Biochemist: What is the starting design, and how does it sit on its target? The target is a Pseudonocardia phosphoglycerate mutase, possibly just one domain, and the design is a 64-residue minibinder.

Target: MSLVAVRHAETAWNRYRIFMGGLDVEPDPAALARIVPGPTADRVYASPLRRAALTAAALFPGADVIIDDRLRERAMGEWEGRPKDDVRRERPVDFPGGHLDVTVTPPGGEELDALVARVGGFLAEVPPDEHVVVVSHNGWIRTAQYLAGEATLADFHAHPVPQLVPTPLAVGDQRIVVLSSSGASKARR

Starting design: MLAQYGKYRIIVFFQKRKGKPPKAIAIIFNEKGKLFAILTFPEEDLEDKVVDYIEENKDKIDKQ

Co-folded model of the target and the binder:
């Protein structure tokens, strides 16, 4: 059993350091064309954004790729389409060490809690006895690493997440635990 | 880990930290499956913290 995340193929906006977020930016055709099909997996999921969905199709030709909306990149709202350096110059306190403080919500963008919740919801549903591959985005993968205990919010950007390089994710025990409604047996503390 | 308290569904992740006590992250949903809250606390406090939070906030959770 294994869970592996793969960041989509490079786009022109990656090269020019432009925020993509939820915008449906195409992958660079040359980057897509260089993809070598990967080993088989029991399940392949992909973000509905074309840069991820096309990467999944190239990596796993003939696979029945499952599109899941929870795999989208973090929506960046009004920052989408803007060079990252321009936003950082306008709001330097939001970019400590040159990276976005992930607790900051771009105007019109997705709150960190919303992202954490949808990433966590997906991870909780991954089949525990299968080899699963997820084709997704930089922000999604880093959030999954955070939930897996491989990063904190403070060092969210410490680990590289290169395009097309498999990132193993340590998914914990998926046992269902009934919390004690010992509130009933504890008489409503 | 999936957890359940009455009608409330909770997803829990444990963060093992080198040289530090483990933490838990609990994601709490209302009965319609909509996110209500995310809590972070020491792993050993999981049951007490989640149950107390839900009992203190269930009117808001149910109203969402």
């Amino acid at each position: 059993m294994s869970l592996v995340a793969v960041r989509h193929a490079e786009t022109a906006w990656n090269r020019y350091r432009i925020f993509m977020g939820g915008l449906d930016v195409e992958p660079d055709p040359a980057a897509l064309a260089r993809i070598v099909p990967g080993p088989t997996a029991d399940r392949v999921y992909a973000s509905p954004l074309r840069r991820a969905a096309l990467t999944a199709a190239a990596l796993f030709p003939g696979a029945d790729v499952i599109i899941d909306d929870r795999l989208r990149e973090r929506a960046m709202g009004e920052w989408e389409g803007r060079p990252k350096d321009d936003v950082r110059r306008e709001r330097p306190v939001d970019f400590p060490g040159g990276h976005l403080d992930v607790t900051v919500t771009p105007p019109g963008g997705e709150e960190l809690d919303a992202l954490v919740a949808r990433v966590g919801g997906f991870l909780a549903e991954v089949p525990p006895d299968e080899h699963v591959v997820v084709v997704s985005h930089n922000g999604w993968i880093r959030t999954a690493q955070y939930l897996a205990g491989e990063a904190t919010l403070a060092d969210f950007h410490a680990h590289p997440v290169p395009q097309l390089v498999p990132t193993p994710l340590a998914v914990g025990d998926q046992r269902i635990v009934v919390l004690s409604s010992s509130g009933a047996s504890k008489a409503r503390r | 880990m999936l957890a359940q308290y009455g009608k409330y569904r909770i997803i829990v992740f444990f963060q093992k930290r080198k040289g530090k006590p483990p933490k838990a992250i609990a994601i709490i949903f209302n009965e319609k499956g909509k996110l209500f809250a995310i809590l972070t606390f020491p792993e050993e406090d999981l049951e007490d913290k989640v149950v107390d939070y839900i009992e203190e906030n269930k009117d808001k959770i149910d109203k969402q």

Structural biologist: The binder's first strand pairs with the target strand running from Ile176 to Leu179. Further along its sheet, binder Ile11, Phe13, Ile25, Ile27 and Ile38 cover a helical target surface that includes Val116, Ala117, Ala124, Tyr146 and Leu147. The binder's helix lies against target Leu179 and the tail beyond it. Every structure and outcome here comes from a computed prediction, not an assay.

Biochemist: What does p.Leu35Phe/p.Asp48Glu do?

Structural biologist: This mutant comes out ahead in the prediction and becomes the working design. In a binder loop, Phe35 rests on target Asp113 and Ala117 as leucine did, perhaps covering them more fully with its flat ring. In the binder helix, Glu48 gives up the salt bridge that aspartate made with target Arg189. Neither swap can be credited separately.

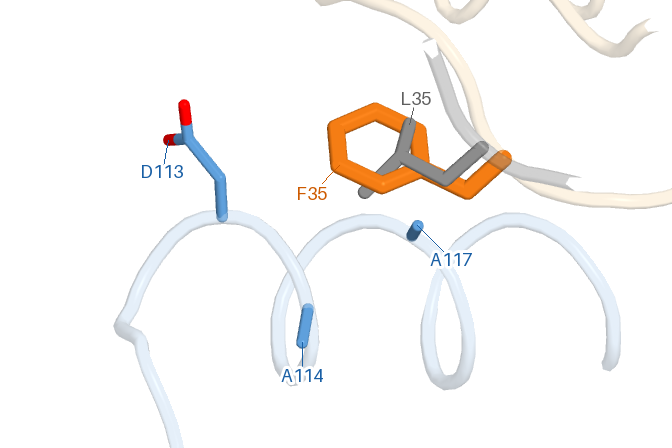
Binder p.Leu35Phe beside target Asp113, Ala114 and Ala117, with the old side chain gray, the new one orange and target residues blue. In every panel, a dashed line is a polar contact in that particular model; some don't hold up in repeat predictions, and the text doesn't count them.

Biochemist: And p.Ile11Arg/p.Gln15Asp/p.Asp52Ser?

Structural biologist: The predicted loss is large, and no reliable pose emerges. Binder Ile11 lay against target Ala124, an awkward place for a charge. Binder Gln15 hydrogen-bonded to the backbone of target Tyr146, which a shorter aspartate may be unable to do. Binder Asp52 only grazed the target, so I suspect the other two swaps.

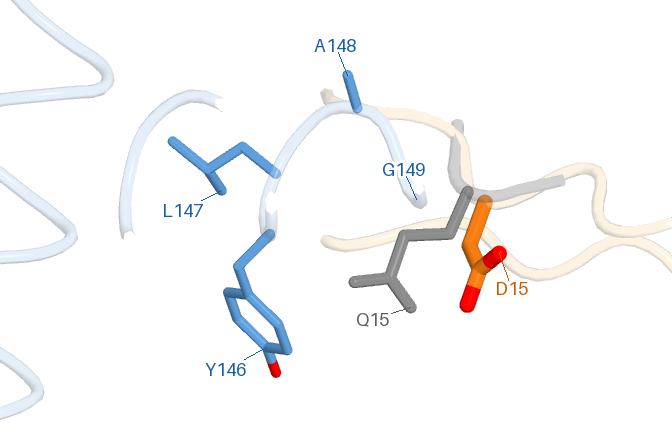
Binder p.Gln15Asp, laid onto the earlier pose, with target Tyr146, Leu147, Ala148 and Gly149.

Biochemist: What about p.Glu48Asp/p.Val50Asn/p.Val51Ile, all in the binder helix?

Structural biologist: The modelled interface deteriorates sharply, leaving the binder's placement uncertain. Both valines touched target Leu179. Asparagine puts a polar group against that greasy side chain, and isoleucine may crowd it. Binder position 48 had no lasting contact and simply returns to its starting residue.

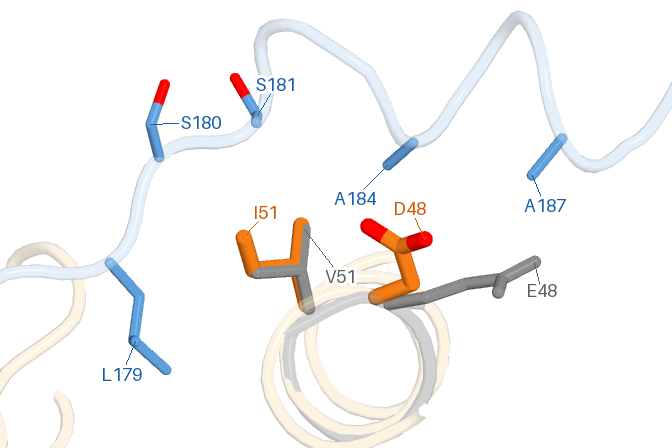
Binder p.Val51Ile and p.Glu48Asp, laid onto the earlier pose, near target Leu179, Ser180, Ser181, Ala184 and Ala187.

Biochemist: How does p.Leu2Ile/p.Gln4Leu fare on the first strand?

Structural biologist: It gives a predicted gain, and both swaps are carried forward. The backbone hydrogen bonds to target Arg175, Val177 and Leu179 persist. Contact with target Ile176 passes from binder position 2 to the new Leu4, and binder Met1 settles against target Asp173 and Arg175. Isoleucine favors strands and leucine suits a nonpolar neighbor, so either could contribute.

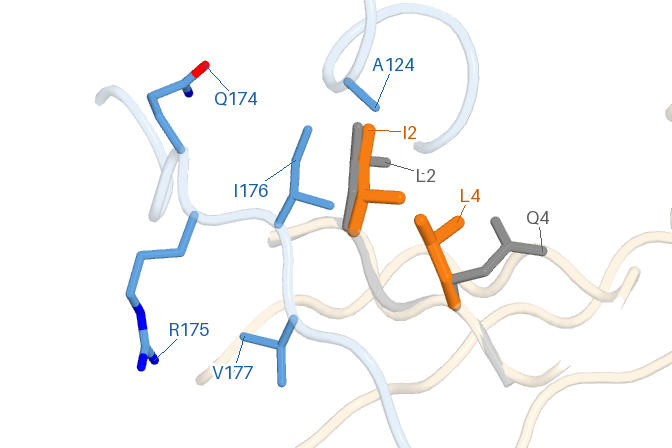
Binder p.Leu2Ile and p.Gln4Leu with target Ala124 and the stretch from Gln174 to Val177.

Biochemist: What happens with p.Phe14Ile/p.Phe29Tyr/p.Glu47Ala?

Structural biologist: The predicted effect is negative. Binder Ile14 loses phenylalanine's contact with target Asp173. Binder Ala47 hardly reaches target Leu179 and drops the hydrogen bond to the Ser180 backbone. Binder Tyr29 adds a hydrogen bond to the backbone of target Ala117, but the combination still falls short.

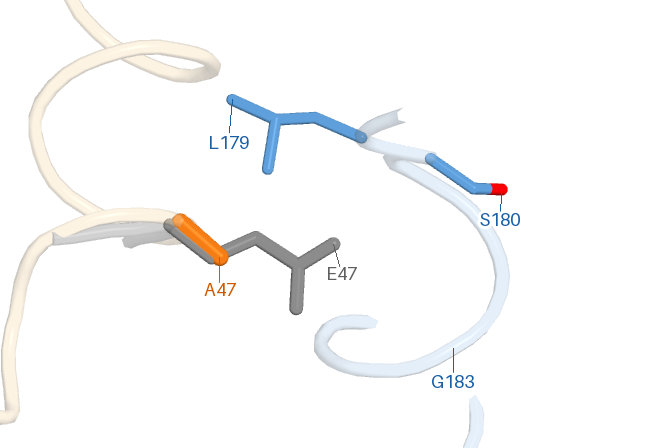
Binder p.Glu47Ala near target Leu179, Ser180 and Gly183.

Biochemist: And p.Ile27Tyr/p.Glu47His?

Structural biologist: That mutant comes out behind in the prediction. The pose shifts: binder position 27 leaves target Val116 and Ala117 for Val4, His131 and Pro166, and binder Ile11 loses target Ala124. Binder His47 still contacts target Leu179 and Ser180, so my inference is that tyrosine is too bulky for the spot isoleucine filled.

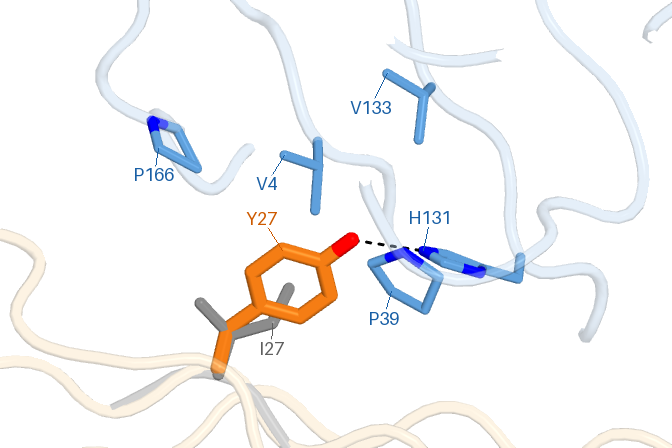
Binder p.Ile27Tyr, with the old binder laid onto the new pose, among target Val4, Pro39, His131, Val133 and Pro166.

Biochemist: What does p.Gln15Met/p.Phe29Trp give?

Structural biologist: A large predicted loss, with no trustworthy pose. The amide of binder Gln15 bonded to the backbone of target Tyr146 and Ala151, and methionine offers similar length without that donor. Tryptophan also adds bulk where binder Phe29 just brushed target Ala117. Either could be responsible.

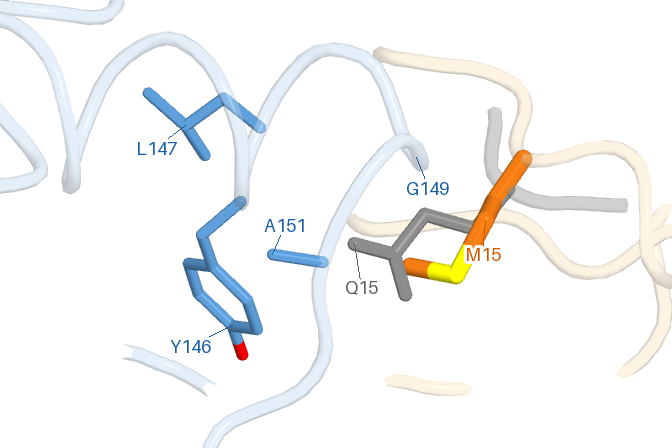
Binder p.Gln15Met with target Tyr146, Leu147, Gly149 and Ala151.

Biochemist: What about p.Glu47Asn alone?

Structural biologist: The prediction is essentially unchanged, so the working design keeps glutamate. Binder Asn47 makes the same contacts with target Leu179 and Gly183, and the same hydrogen bond to the Ser180 backbone. The negative charge appears dispensable here.

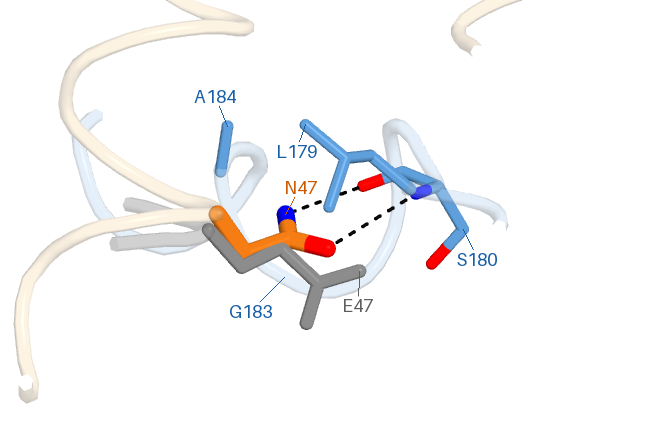
Binder p.Glu47Asn beside target Leu179, Ser180, Gly183 and Ala184.

Biochemist: And p.Ala3Glu/p.Ile38Val?

Structural biologist: It falls far behind in the prediction, and the binder cannot be placed with confidence. Binder Ala3 sat against target Leu179, where a carboxylate would be poorly accommodated. Valine at binder position 38 also removes a carbon from a side chain touching target Asp113 and Val116. The two effects cannot be separated.

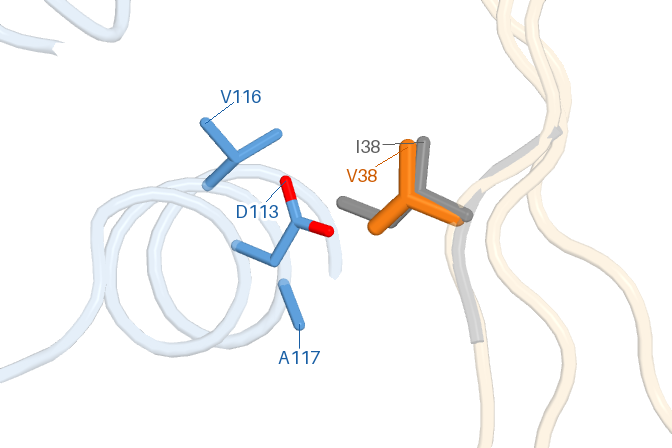
Binder p.Ile38Val, laid onto the earlier pose, with target Asp113, Val116 and Ala117.

Biochemist: What does p.Phe35Tyr do?

Structural biologist: The predicted effect is neutral, and phenylalanine stays. The binder's ring still covers target Asp113, Ala114 and Ala117, and the hydroxyl adds a hydrogen bond to the Ala114 backbone. That bond may only repay the cost of taking the hydroxyl out of water.

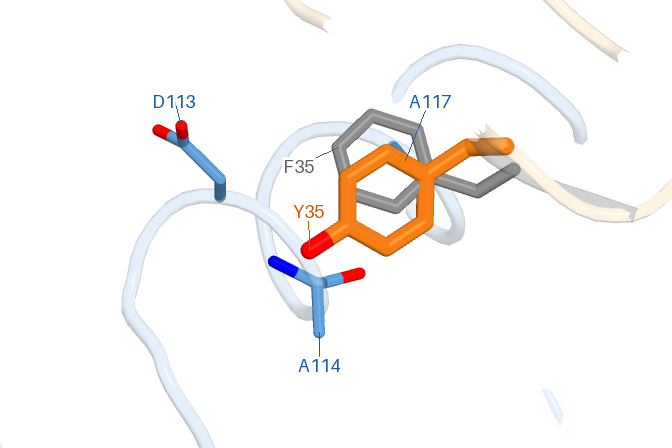
Binder p.Phe35Tyr against target Asp113, Ala114 and Ala117.

Biochemist: How about p.Arg17Phe/p.Thr40Arg?

Structural biologist: The modelled interface improves, and this becomes the working design. Neither binder position had a persistent contact before. Now Phe17 lies on the target loop at Gly149, Ala151 and Thr152, while Arg40 reaches from its strand to form a salt bridge with target Asp113 and a hydrogen bond with Tyr146. Both plausibly help by enlarging the interface.

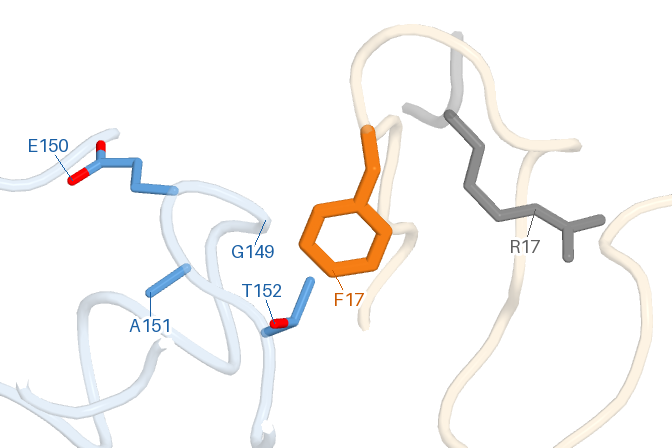
Binder p.Arg17Phe with target Gly149, Glu150, Ala151 and Thr152.

Biochemist: And p.Gln15Arg/p.Val51Tyr?

Structural biologist: The predicted effect is strongly negative, with no dependable pose. Arginine can donate hydrogen bonds, but may be too long to replace binder Gln15 at the backbone of target Tyr146. Tyrosine is likewise much larger than binder Val51, which fitted against target Leu179 and Ser181.

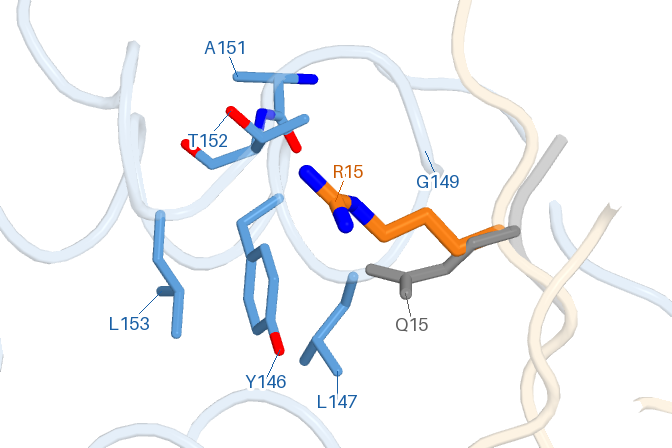
Binder p.Gln15Arg, laid onto the earlier pose, among target Tyr146, Leu147, Gly149, Ala151, Thr152 and Leu153.

Biochemist: What comes of p.Phe29Asn?

Structural biologist: A predicted gain, so the swap is kept. Binder Phe29 only skimmed target Ala117, and asparagine makes no regular contact at all. Target Gly120 now touches binder Ile27 instead of Ile11, and binder Ile38 loses target Val116. A smaller, polar residue may let the sheet settle differently, but the contacts give no clear explanation.

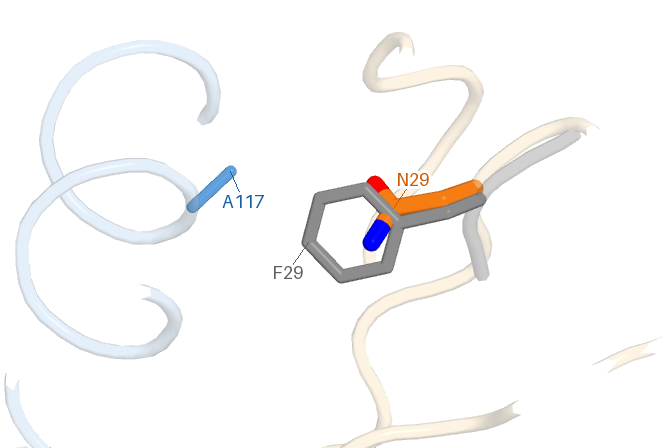
Binder p.Phe29Asn near target Ala117.

Biochemist: What about p.Ile11Phe/p.Asn29Tyr?

Structural biologist: This mutant comes out well behind in the prediction, despite making more contacts. Binder Phe11 spreads from target Ala124 to Gly121 and Glu125, and binder Tyr29 again bonds to the backbone of target Ala117. Two added rings may keep the sheet from seating well on this helix.

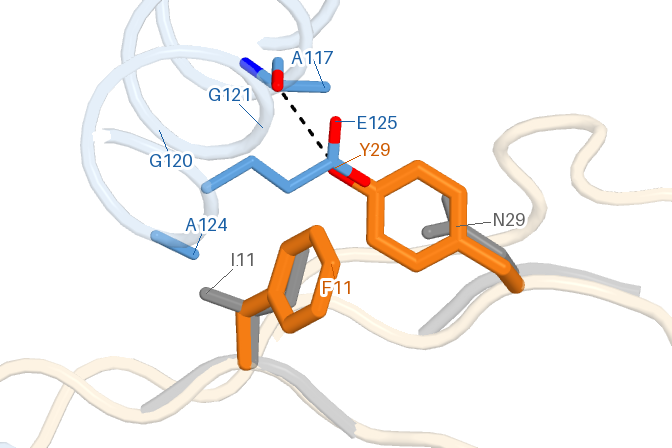
Binder p.Ile11Phe and p.Asn29Tyr along target Ala117, Gly120, Gly121, Ala124 and Glu125.

Biochemist: And p.Ala3Leu by itself?

Structural biologist: The modelled interface deteriorates markedly. Binder Leu3 adds target Val177 to the existing Leu179 contact, which looks chemically reasonable. Elsewhere some contacts form, but binder Met1 and Phe14 stop packing against target Asp173, and binder Ile25 loses target Leu147. The extra bulk may disturb the fit in this setting.

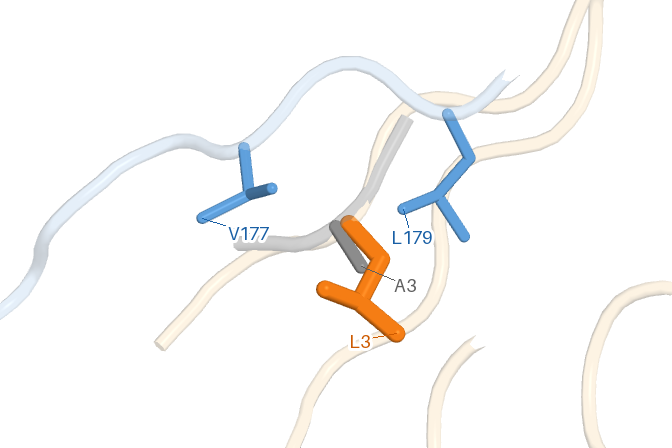
Binder p.Ala3Leu with target Val177 and Leu179.

Biochemist: What about p.Ala3Leu/p.Phe14Ile/p.Phe41Ile?

Structural biologist: The predicted effect is positive, and all three swaps enter the working design. Binder Leu3 again touches target Val177 and Leu179, and binder Leu4 gains target Val178, though binder Glu47 loses its bond to target Ser180 and binder Val50 leaves Leu179. Binder Ile14 trades target Asp173 for a faint touch on Leu147 and Ala148, while position 41 stays off the interface. Since Leu3 alone gave a loss, one or both isoleucines must change the outcome, perhaps by making room within the binder.

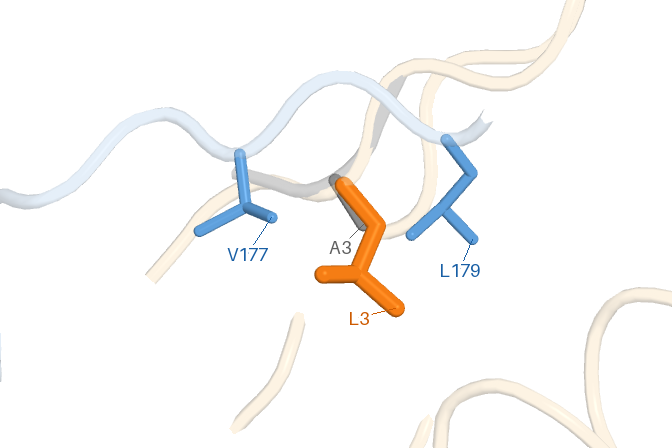
Binder p.Ala3Leu in the triple mutant, beside target Val177 and Leu179.

Biochemist: And p.Leu4Arg/p.Arg40Asn?

Structural biologist: That brings a predicted loss. Binder Arg4 keeps the strand pairing and touches target Ile176, but loses Val178. Binder Asn40, short and uncharged, gives up both the salt bridge to target Asp113 and the hydrogen bond to Tyr146. Either change could account for it.

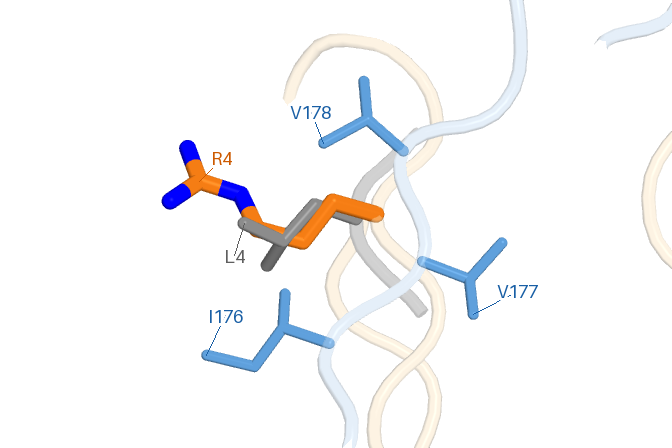
Binder p.Leu4Arg with target Ile176, Val177 and Val178.

Biochemist: Which design is best overall?

Structural biologist: The one reached with p.Ala3Leu/p.Phe14Ile/p.Phe41Ile. It comes out far ahead of the start in the prediction, with a confidently modelled interface, though whether it really binds is unknown.

Final design: MILLYGKYRIIVFIQKFKGKPPKAIAIINNEKGKFFAILRIPEEDLEEKVVDYIEENKDKIDKQ

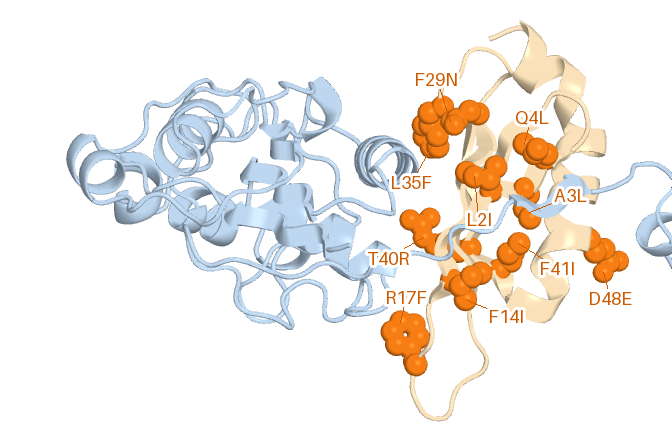
The whole final complex, with the target pale blue, the binder pale orange and side chains that differ from the start shown as orange spheres.

Biochemist: So what does this target want from a binder?

Structural biologist: The predictions favor a first strand, binder residues 1 to 5, paired with the target backbone from Asp173 to Leu179, with nonpolar side chains at 2, 3 and 4. Leucine at 3 is favored only alongside the isoleucine swaps at 14 and 41. Over the target's helices, they favor isoleucine at binder positions 11, 25, 27 and 38, Phe13 against target Leu123 and Leu147, and an aromatic ring at 35. Around that patch, binder Gln15 bonds to the target Tyr146 backbone, Phe17 covers the adjoining loop and Arg40 pairs with target Asp113. Binder Val51 rests on target Leu179, and position 47 takes glutamate or asparagine.

They favor small, polar asparagine over a ring at binder position 29. Things to avoid, judging from combined swaps, are charges at 3, 4 or 11, rings at 11, 27 or 51, and replacing Gln15. An extra contact or hydrogen bond does not by itself bring a predicted gain.